# The loop face of an FHA domain-containing protein from Barnesiella and a minibinder built against it

The surface covered here is made mostly of loops, with one strand residue among them. It mixes exposed aromatic and aliphatic side chains with small polar residues, a histidine and an acidic residue. It belongs to an FHA domain-containing protein from Barnesiella; FHA domains are best known for recognising phosphothreonine-containing peptides. The binder was a 66-residue minibinder. Everything below is computed: each structure is a model, and each outcome rests on how a prediction judged the interface, not on an assay.

Target sequence: MKQVICPKCGKTFSFDESRYDASCNISFICPACRKRFLMTLPEIDACHKNDIDTSLGFITVLENAFGYRQEFPLHAGDNIIGRASKGTEVDIPIETSDMSMDRRHCIINVKEKGNRPILTVRDNPSLTGTFLRHELLSDRERAVLHDGDVVTIGATTFIVHIPDEEDEEYFE

Starting design: QRAREYEFSFTYTDGGIRKSITIVFIWDDGSEQAREFLFRVLKVLFPDVSEEKIDEAVDEALRKYQ

The two are predicted to dock like this:
């Protein structure tokens, strides 16, 4: 068990670190303020306050036969997503052996509008296309992303997380 | 929404080494998009397999889930 300090409100809480290695970005939801944040084990151990900022959203790459679970924060502007490769630098380099994913596969654009980011996705283009909610994006289509959206690139799927999009009303 | 779990398994030889891959997808029941997705991915993953054989494997896999 390790303790982590919420970078948003300062609440200290415990988690089971035994299932993670030093390269994992671990996604937390603070039990006090309910804000989401990402940290690695070295960052937690260092006790330095170098918070991973997820206020513009982040993606969770699902584990599959080609790669481990990974999480990446999004930054303002274009986030180029693709298979990590020497000699190719992208904003979100996914570590994977999924050769059906291009080194520059798709792009998530983040625009800050008031206190809520607006995210869109497009194909870059790629050899295998980019699928949003299981539908192939057309040429030059820029589709709006919502919290929980599923995007498939190659044989790899990631989930989009957008803060403060939990505005769904329950009618009962 | 009618989403189905598709499991596709393919065994091939790479450099004399026998390899097997299993891909699991959760997909809407629209067969046109599923076929196009599978063909695009398998074509790149198995470049030494003919398009004809890939088509046959996709057809067989999709029939299993009807």
């Amino acid at each position: 068990m390790k303790q982590v300090i919420c970078p948003k409100c300062g609440k200290t809480f415990s988690f089971d670190e035994s299932r993670y290695d030093a390269s994992c970005n671990i996604s937390f939801i603070c039990p006090a303020c309910r804000k989401r944040f990402l940290m690695t084990l070295p960052e937690i151990d260092a006790c330095h306050k170098n918070d991973i900022d997820t206020s513009l959203g982040f993606i969770t790459v699902l584990e599959n036969a080609f790669g481990y679970r990974q999480e990446f924060p999004l930054h303002a502007g274009d986030n180029i997503i693709g298979r990590a490769s020497k000699g190719t630098e992208v904003d979100i380099p996914i570590e994977t052996s999924d050769m059906s994913m291009d080194r520059r596969h798709c792009i998530i654009n983040v625009k800050e509008k008031g206190n809520r980011p607006i995210l869109t996705v497009r194909d870059n283009p790629s050899l295998t296309g980019t699928f949003l909610r299981h539908e192939l994006l057309s040429d030059r289509e820029r589709a709006v992303l919502h919290d929980g959206d599923v995007v498939t690139i190659g044989a790899t799927t990631f989930i989009v997380h957008i803060p403060d999009e939990e505005d769904e009303e329950y009618f009962e | 929404q009618r989403a189905r779990e598709y499991e596709f398994s393919f065994t091939y030889t790479d450099g004399g080494i026998r390899k097997s891959i299993t891909i699991v997808f959760i997909w809407d029941d629209g067969s046109e998009q599923a076929r196009e997705f599978l063909f695009r991915v398998l074509k790149v993953l198995f470049p030494d397999v003919s398009e004809e054989k890939i088509d046959e494997a996709v057809d067989e896999a999709l029939r299993k889930y009807q």

In the starting model, the binder used its second strand and first helix. On the strand, Ile21 packed against the target's Phe66, the backbone of Ile26 hydrogen-bonded to His134, and Trp27 lay against Phe131 and His134. On the helix, Gln33 met Glu135 and the backbone of Leu136, Phe37 met Phe131 and Thr152, and Arg40 met Thr128, Phe131 and Leu136. Val41 sat on Gly154 and Ala155, Val44 on Ser100 and Thr128, and Leu45 on Met99 and Ser100.

## The strand edge and the helix face

The first variant put glutamate in place of Asp28 and leucine in place of Arg40, and was predicted to reduce affinity strongly, so the starting design remained the running best. Binder Asp28 had only grazed the target's His134, whereas Arg40 had packed on Thr128, Phe131 and Leu136. The variant's modelled pose was too uncertain to show new contacts, and the pair alone could not reveal which mutation did the harm.

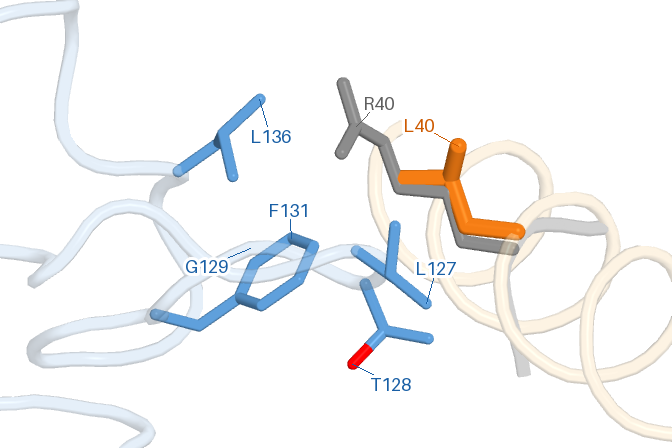
Leucine in place of binder Arg40 (old side chain gray, new one orange), with target Leu127, Thr128, Gly129, Phe131 and Leu136 in blue. In every panel, a dashed line is a polar contact in that particular model; only those that persist from model to model count as bonds in the text.

Alanine in place of Glu36, a helix position, came next. It was expected to hurt binding, and the starting design was kept. Glu36 had no lasting contact with the target, and the variant gave no dependable pose, so the contacts do not explain the loss.

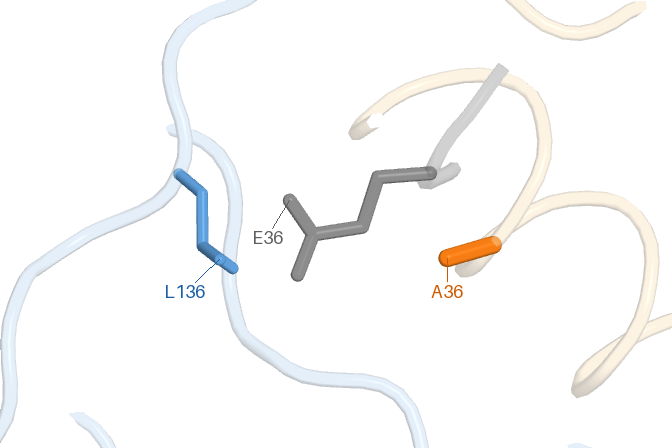
Alanine in place of binder Glu36, with target Leu136.

Another variant paired leucine in place of Asp28 with serine in place of Val41. The predicted effect was strongly negative, and the running best did not change. Val41 had packed on the target's Gly154 and Ala155; serine is smaller and more polar, which may have weakened that contact. Leucine also removed the charge of Asp28 near His134. With no reliable placement of the variant, the two effects could not be separated.

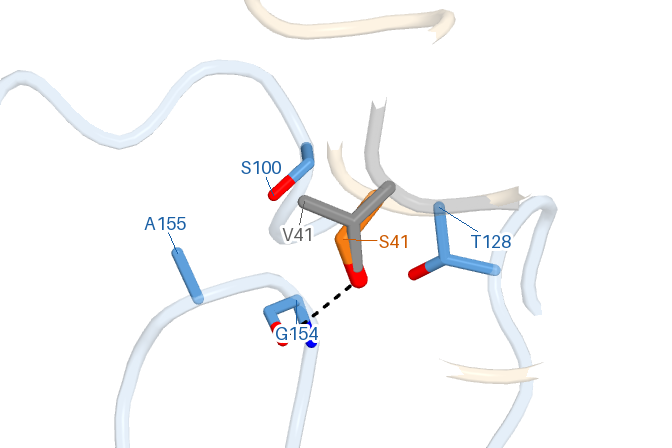
Serine in place of binder Val41, with target Ser100, Thr128, Gly154 and Ala155.

Glutamine in place of Arg40 was then combined with serine in place of Leu45. Predicted binding was greatly reduced, and the starting design was retained. Leu45 had rested on the target's Met99 and Ser100, farther along the helix from Arg40's contacts with Thr128, Phe131 and Leu136. Both replacements were smaller, so lost packing is a plausible cause, though the model of this variant was not trustworthy enough to check it or to divide the blame.

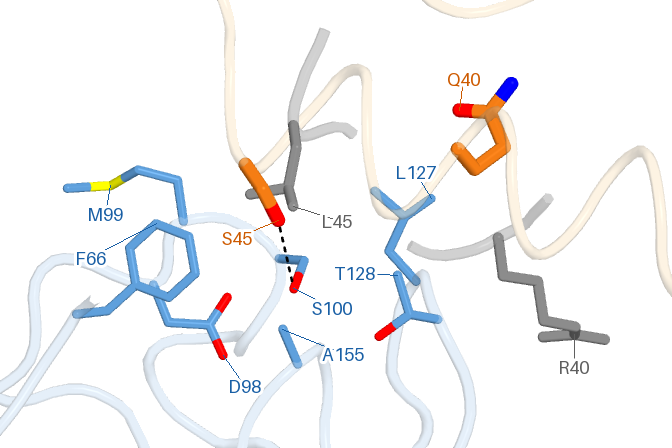
Serine in place of binder Leu45 and glutamine in place of Arg40, with target Phe66, Asp98, Met99, Ser100, Leu127, Thr128 and Ala155.

## Around Phe131 and the middle of the helix

Tyrosine in place of Trp27 changed one strand residue. It was predicted to diminish binding, and the running best stood. Trp27 had packed on the target's Phe131 and His134. Tyrosine is still aromatic but smaller, so the loss probably reflects reduced contact area; the new arrangement could not be modelled with confidence.

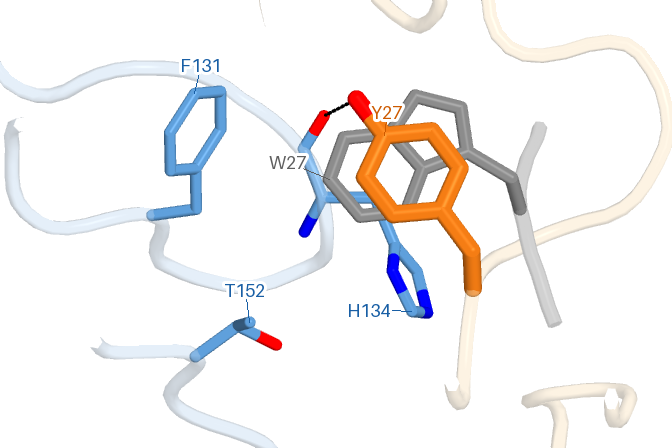
Tyrosine in place of binder Trp27, with target Phe131, His134 and Thr152.

Valine in place of Arg40 tested the helix position on its own. Affinity was expected to fall, and arginine stayed in the running best. The original side chain had reached the target's Thr128, Phe131 and Leu136. Valine is much shorter, which may have left that area poorly filled, although no settled pose was available to confirm it.

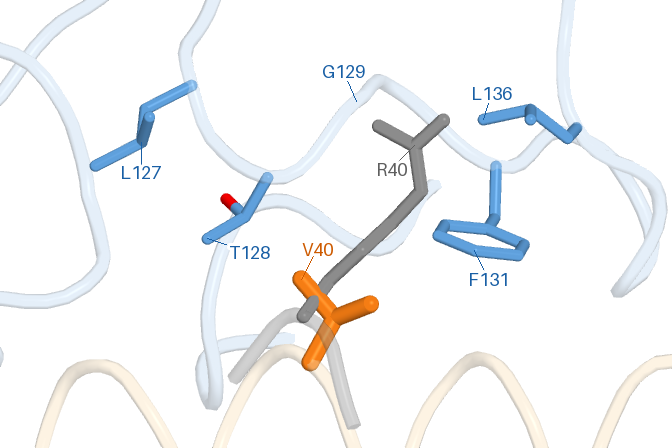
Valine in place of binder Arg40, with target Leu127, Thr128, Gly129, Phe131 and Leu136.

Tyrosine in place of Glu36 returned to the helix position that had no lasting contact. The mutation was expected to hurt, and glutamate was kept. Alanine and tyrosine differ greatly in size, yet both remove the negative charge, so the charge itself may matter here. Neither variant's model was firm enough to show how.

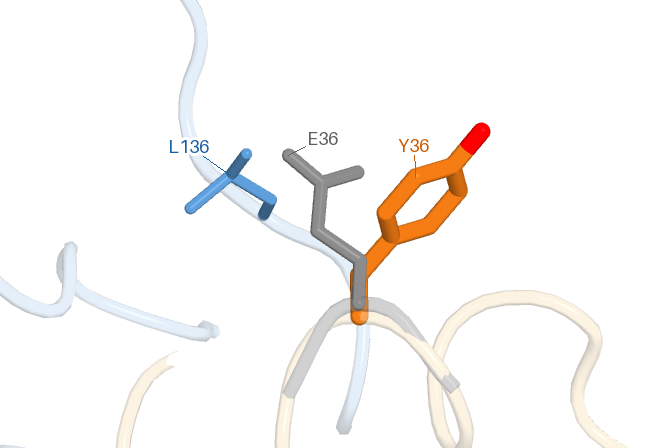
Tyrosine in place of binder Glu36, with target Leu136.

Isoleucine in place of Thr22 was joined to alanine in place of Glu36. This variant was predicted to diminish binding sharply, and the starting design was again carried forward. Thr22, on the strand, had only brushed the target's Ala65. Because alanine at position 36 alone had brought a smaller loss, isoleucine may have added to the damage, but no clear pose supports a reason.

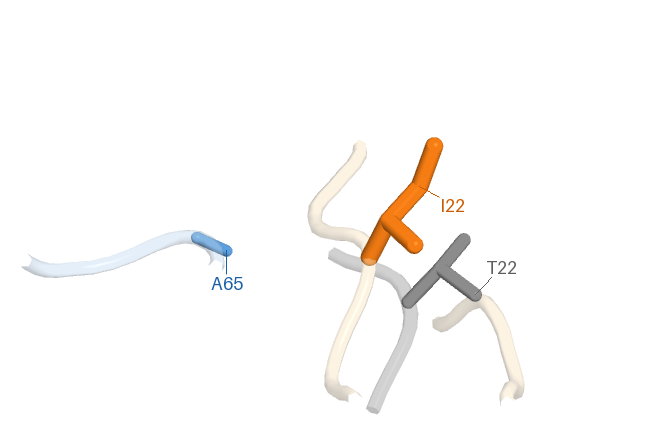
Isoleucine in place of binder Thr22, with target Ala65.

## The strand face from Phe66 to His134

Valine in place of Ile23 was a modest change on the strand. Predicted binding was essentially unchanged, and the running best kept isoleucine. Ile23 had made slight contact with the target's Ala155; the valine packed on Phe66 instead. The two side chains are similar in shape and both nonpolar, which fits the small effect.

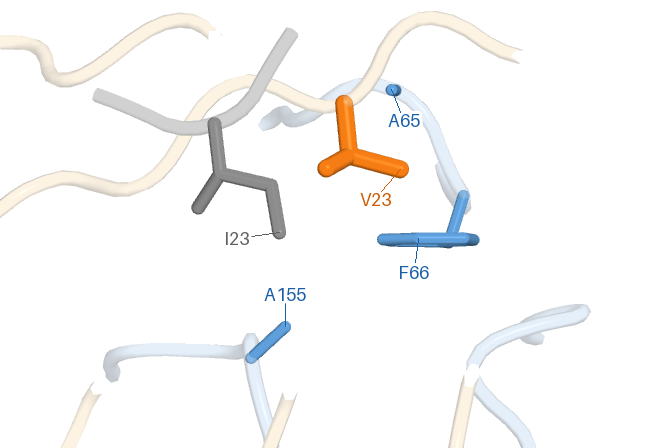
Valine in place of binder Ile23, with target Ala65, Phe66 and Ala155.

Leucine in place of Arg40 was now tried alone. It was predicted to boost binding by a large margin, and this variant became the running best. Leucine kept the contacts with the target's Thr128 and Phe131 but gave up the one with Leu136. Elsewhere, Asp28 gained a hydrogen bond to His134, Gln33 packed on His134, and Val41 reached Ser100. A nonpolar side chain longer than valine probably suited this patch. The result also suggests that glutamate at position 28 caused the trouble in the earlier pair.

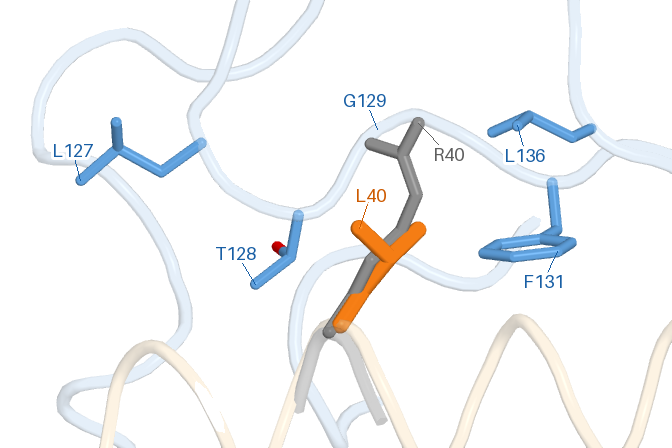
Leucine in place of binder Arg40, with target Leu127, Thr128, Gly129, Phe131 and Leu136.

On that new background, isoleucine in place of Trp27 had a strongly negative predicted effect, and the Leu40 design was kept. Trp27 had packed on the target's Phe131, His134 and Thr152, while isoleucine merely grazed His134. Binder Ala3 and Ile26 moved onto His134, but Asp28 lost its hydrogen bonds there and came near the like-charged Glu135, and Gln33 let go of His134. The smaller, non-aromatic side chain apparently could not replace tryptophan's broad contact.

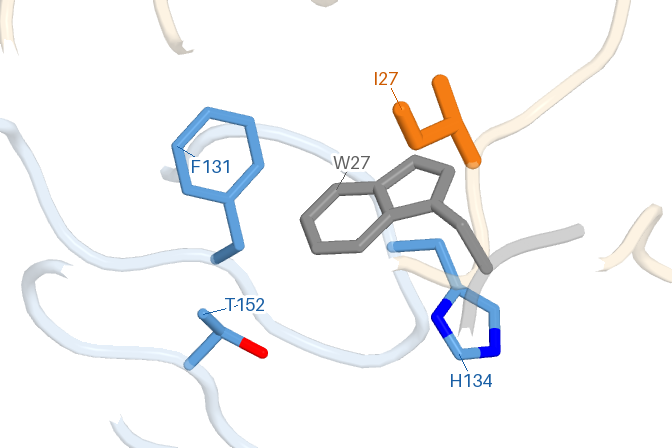
Isoleucine in place of binder Trp27, with target Phe131, His134 and Thr152.

Proline in place of Ile21 was combined with leucine in place of Gln33. Affinity was expected to drop steeply, and the Leu40 design remained in place. Ile21 had packed on the target's Phe66. The side chain of Gln33 had hydrogen-bonded to the backbone of Leu136 and packed on His134 and Glu135. Leucine cannot form that side-chain hydrogen bond, which may account for part of the loss, but proline on the strand could be equally to blame.

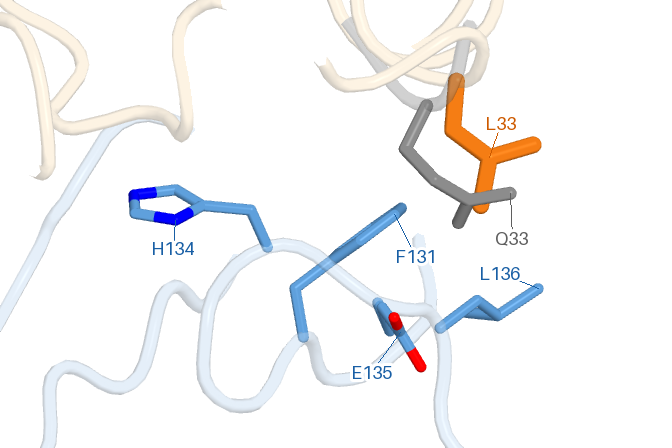
Leucine in place of binder Gln33, with target Phe131, His134, Glu135 and Leu136.

## His134, Phe66 and the end of the helix

Serine in place of Ile26 and leucine in place of Asp28 altered two strand positions beside the target's His134. Together they were predicted to reduce binding severely, and neither was carried forward. Ile26 had offered a backbone hydrogen bond to His134. Asp28 had contributed one from its backbone and another from its side chain, as well as packing. Leucine's side chain cannot hydrogen-bond, a likely part of the problem, but serine's share is unknown.

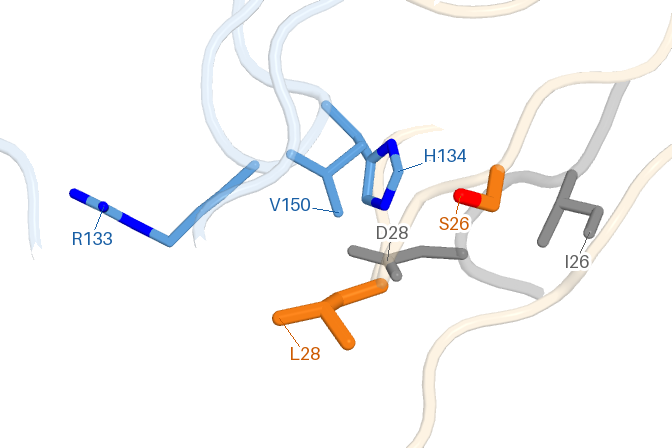
Leucine in place of binder Asp28 and serine in place of Ile26, with target Arg133, His134 and Val150.

The next variant carried serine in place of Ile21 and valine in place of Ile23. It was expected to hurt badly, and the running best was unaffected. Ile21 had packed on the target's Phe66, while Ile23 had no steady partner. Since valine at position 23 had made little difference in the starting design, small, polar serine opposite Phe66 was the likelier culprit.

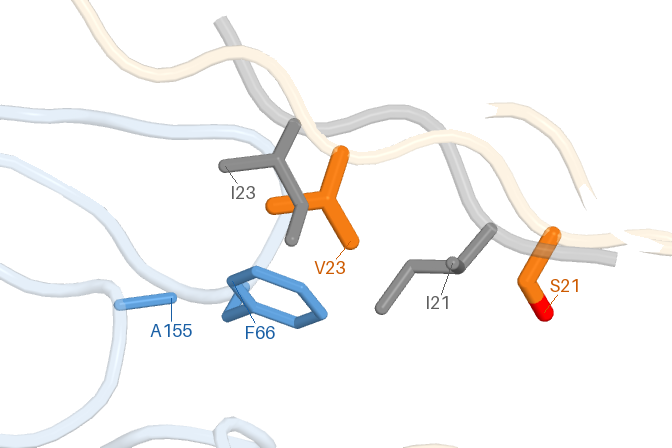
Valine in place of binder Ile23 and serine in place of Ile21, laid onto the earlier design's pose, with target Phe66 and Ala155.

Tryptophan in place of Phe37 enlarged an aromatic residue on the helix. Predicted binding was much reduced, and phenylalanine was kept. Phe37 had packed on the target's Phe131, Thr152 and Ala155. The bulkier ring system may have been too large for the space, though the uncertain model left this untested.

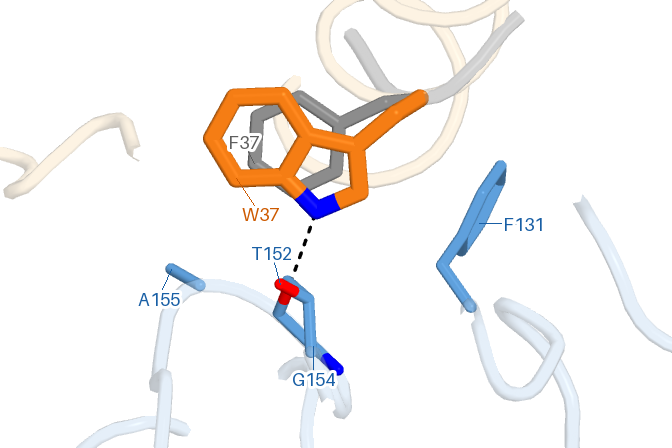
Tryptophan in place of binder Phe37, with target Phe131, Thr152, Gly154 and Ala155.

Isoleucine in place of Asp28 isolated that position. A large loss of affinity was predicted, and aspartate stayed. The side-chain hydrogen bond to the target's His134 is one that isoleucine cannot make. Glutamate, which could, had also fared badly in its pair, so both polarity and short length may matter.

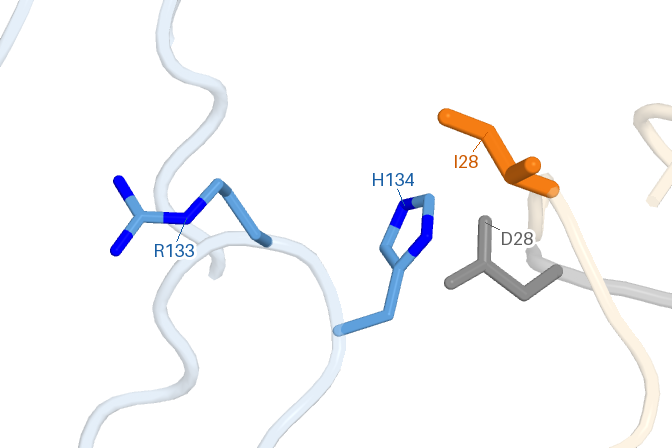
Isoleucine in place of binder Asp28, laid onto the earlier design's pose, with target Arg133 and His134.

Arginine in place of Leu40 restored the original residue, and tyrosine in place of Leu45 accompanied it. The pair was expected to enhance affinity, and it became the new running best. Arg40 packed on the target's Thr128, Phe131 and Leu136. Leu45 had touched Met99 and Ser100; Tyr45 kept both, added Phe66, and hydrogen-bonded to Asp98 and to the backbone of Met99. Val41 lost Gly154, and Val44 lost Leu127 and Thr128. Restoring arginine alone would have recreated the weaker starting design, so the predicted gain points to tyrosine, whose ring and hydroxyl suit both packing and hydrogen bonding.

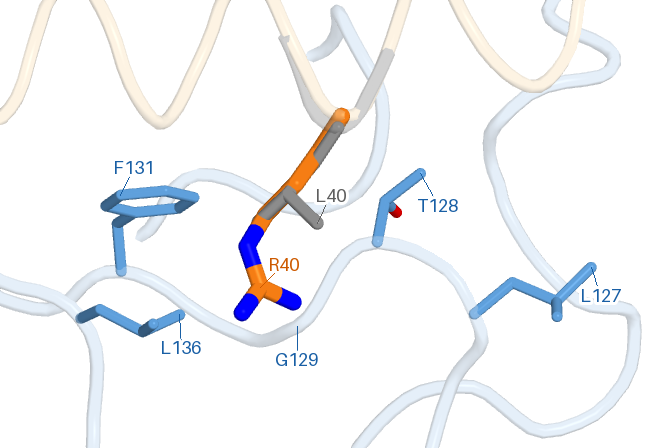
Arginine in place of binder Leu40, with target Leu127, Thr128, Gly129, Phe131 and Leu136.

## What this surface asks of a binder

The last variant was the best overall. It differed from the starting design only by tyrosine in place of Leu45, and its predicted binding was far better.

Final design: QRAREYEFSFTYTDGGIRKSITIVFIWDDGSEQAREFLFRVLKVYFPDVSEEKIDEAVDEALRKYQ

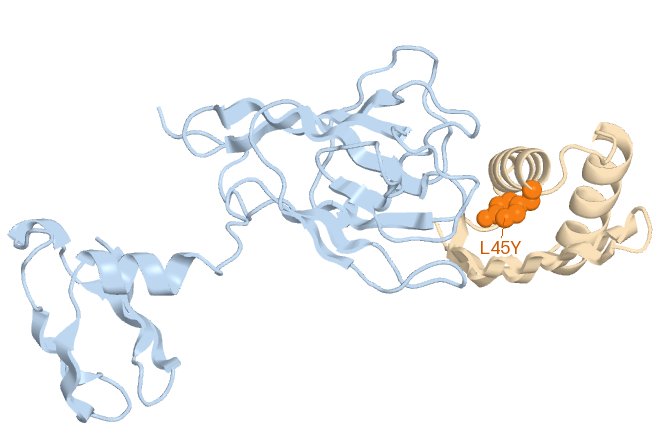
The whole final complex, with the target pale blue, the binder pale orange, and the side chains that differ from the start shown as orange spheres.

The predictions favor a large aromatic anchor at binder position 27, where tryptophan met the target's Phe131, His134 and Thr152; tyrosine was worse and isoleucine much worse. At position 37 they favor phenylalanine over the larger tryptophan. Position 28 calls for aspartate beside His134: isoleucine failed alone, and glutamate and leucine appeared only in poor pairs.

At the helix end, tyrosine at position 45 was favored for combining contact with Phe66, Met99 and Ser100 with hydrogen bonds to Asp98 and the Met99 backbone. Position 40 depended on its surroundings. Leucine was far better than arginine beside Leu45, valine was worse than arginine, and arginine served well beside Tyr45. Leucine at position 40 together with Tyr45 was never tried.

Glutamate is the predicted choice at position 36, since alanine and tyrosine both cost affinity, for reasons the contacts leave open. A nonpolar residue at position 21, facing Phe66, and glutamine at position 33, bonded to the Leu136 backbone, also look worth keeping, though their replacements were tested only in pairs. The same caution applies to valine at position 41 and isoleucine at position 26. Position 23 tolerated valine. Overall, the predictions advise against shrinking the aromatic anchor, removing the polar partner of His134, or placing small polar residues where the binder packs against the target's nonpolar side chains.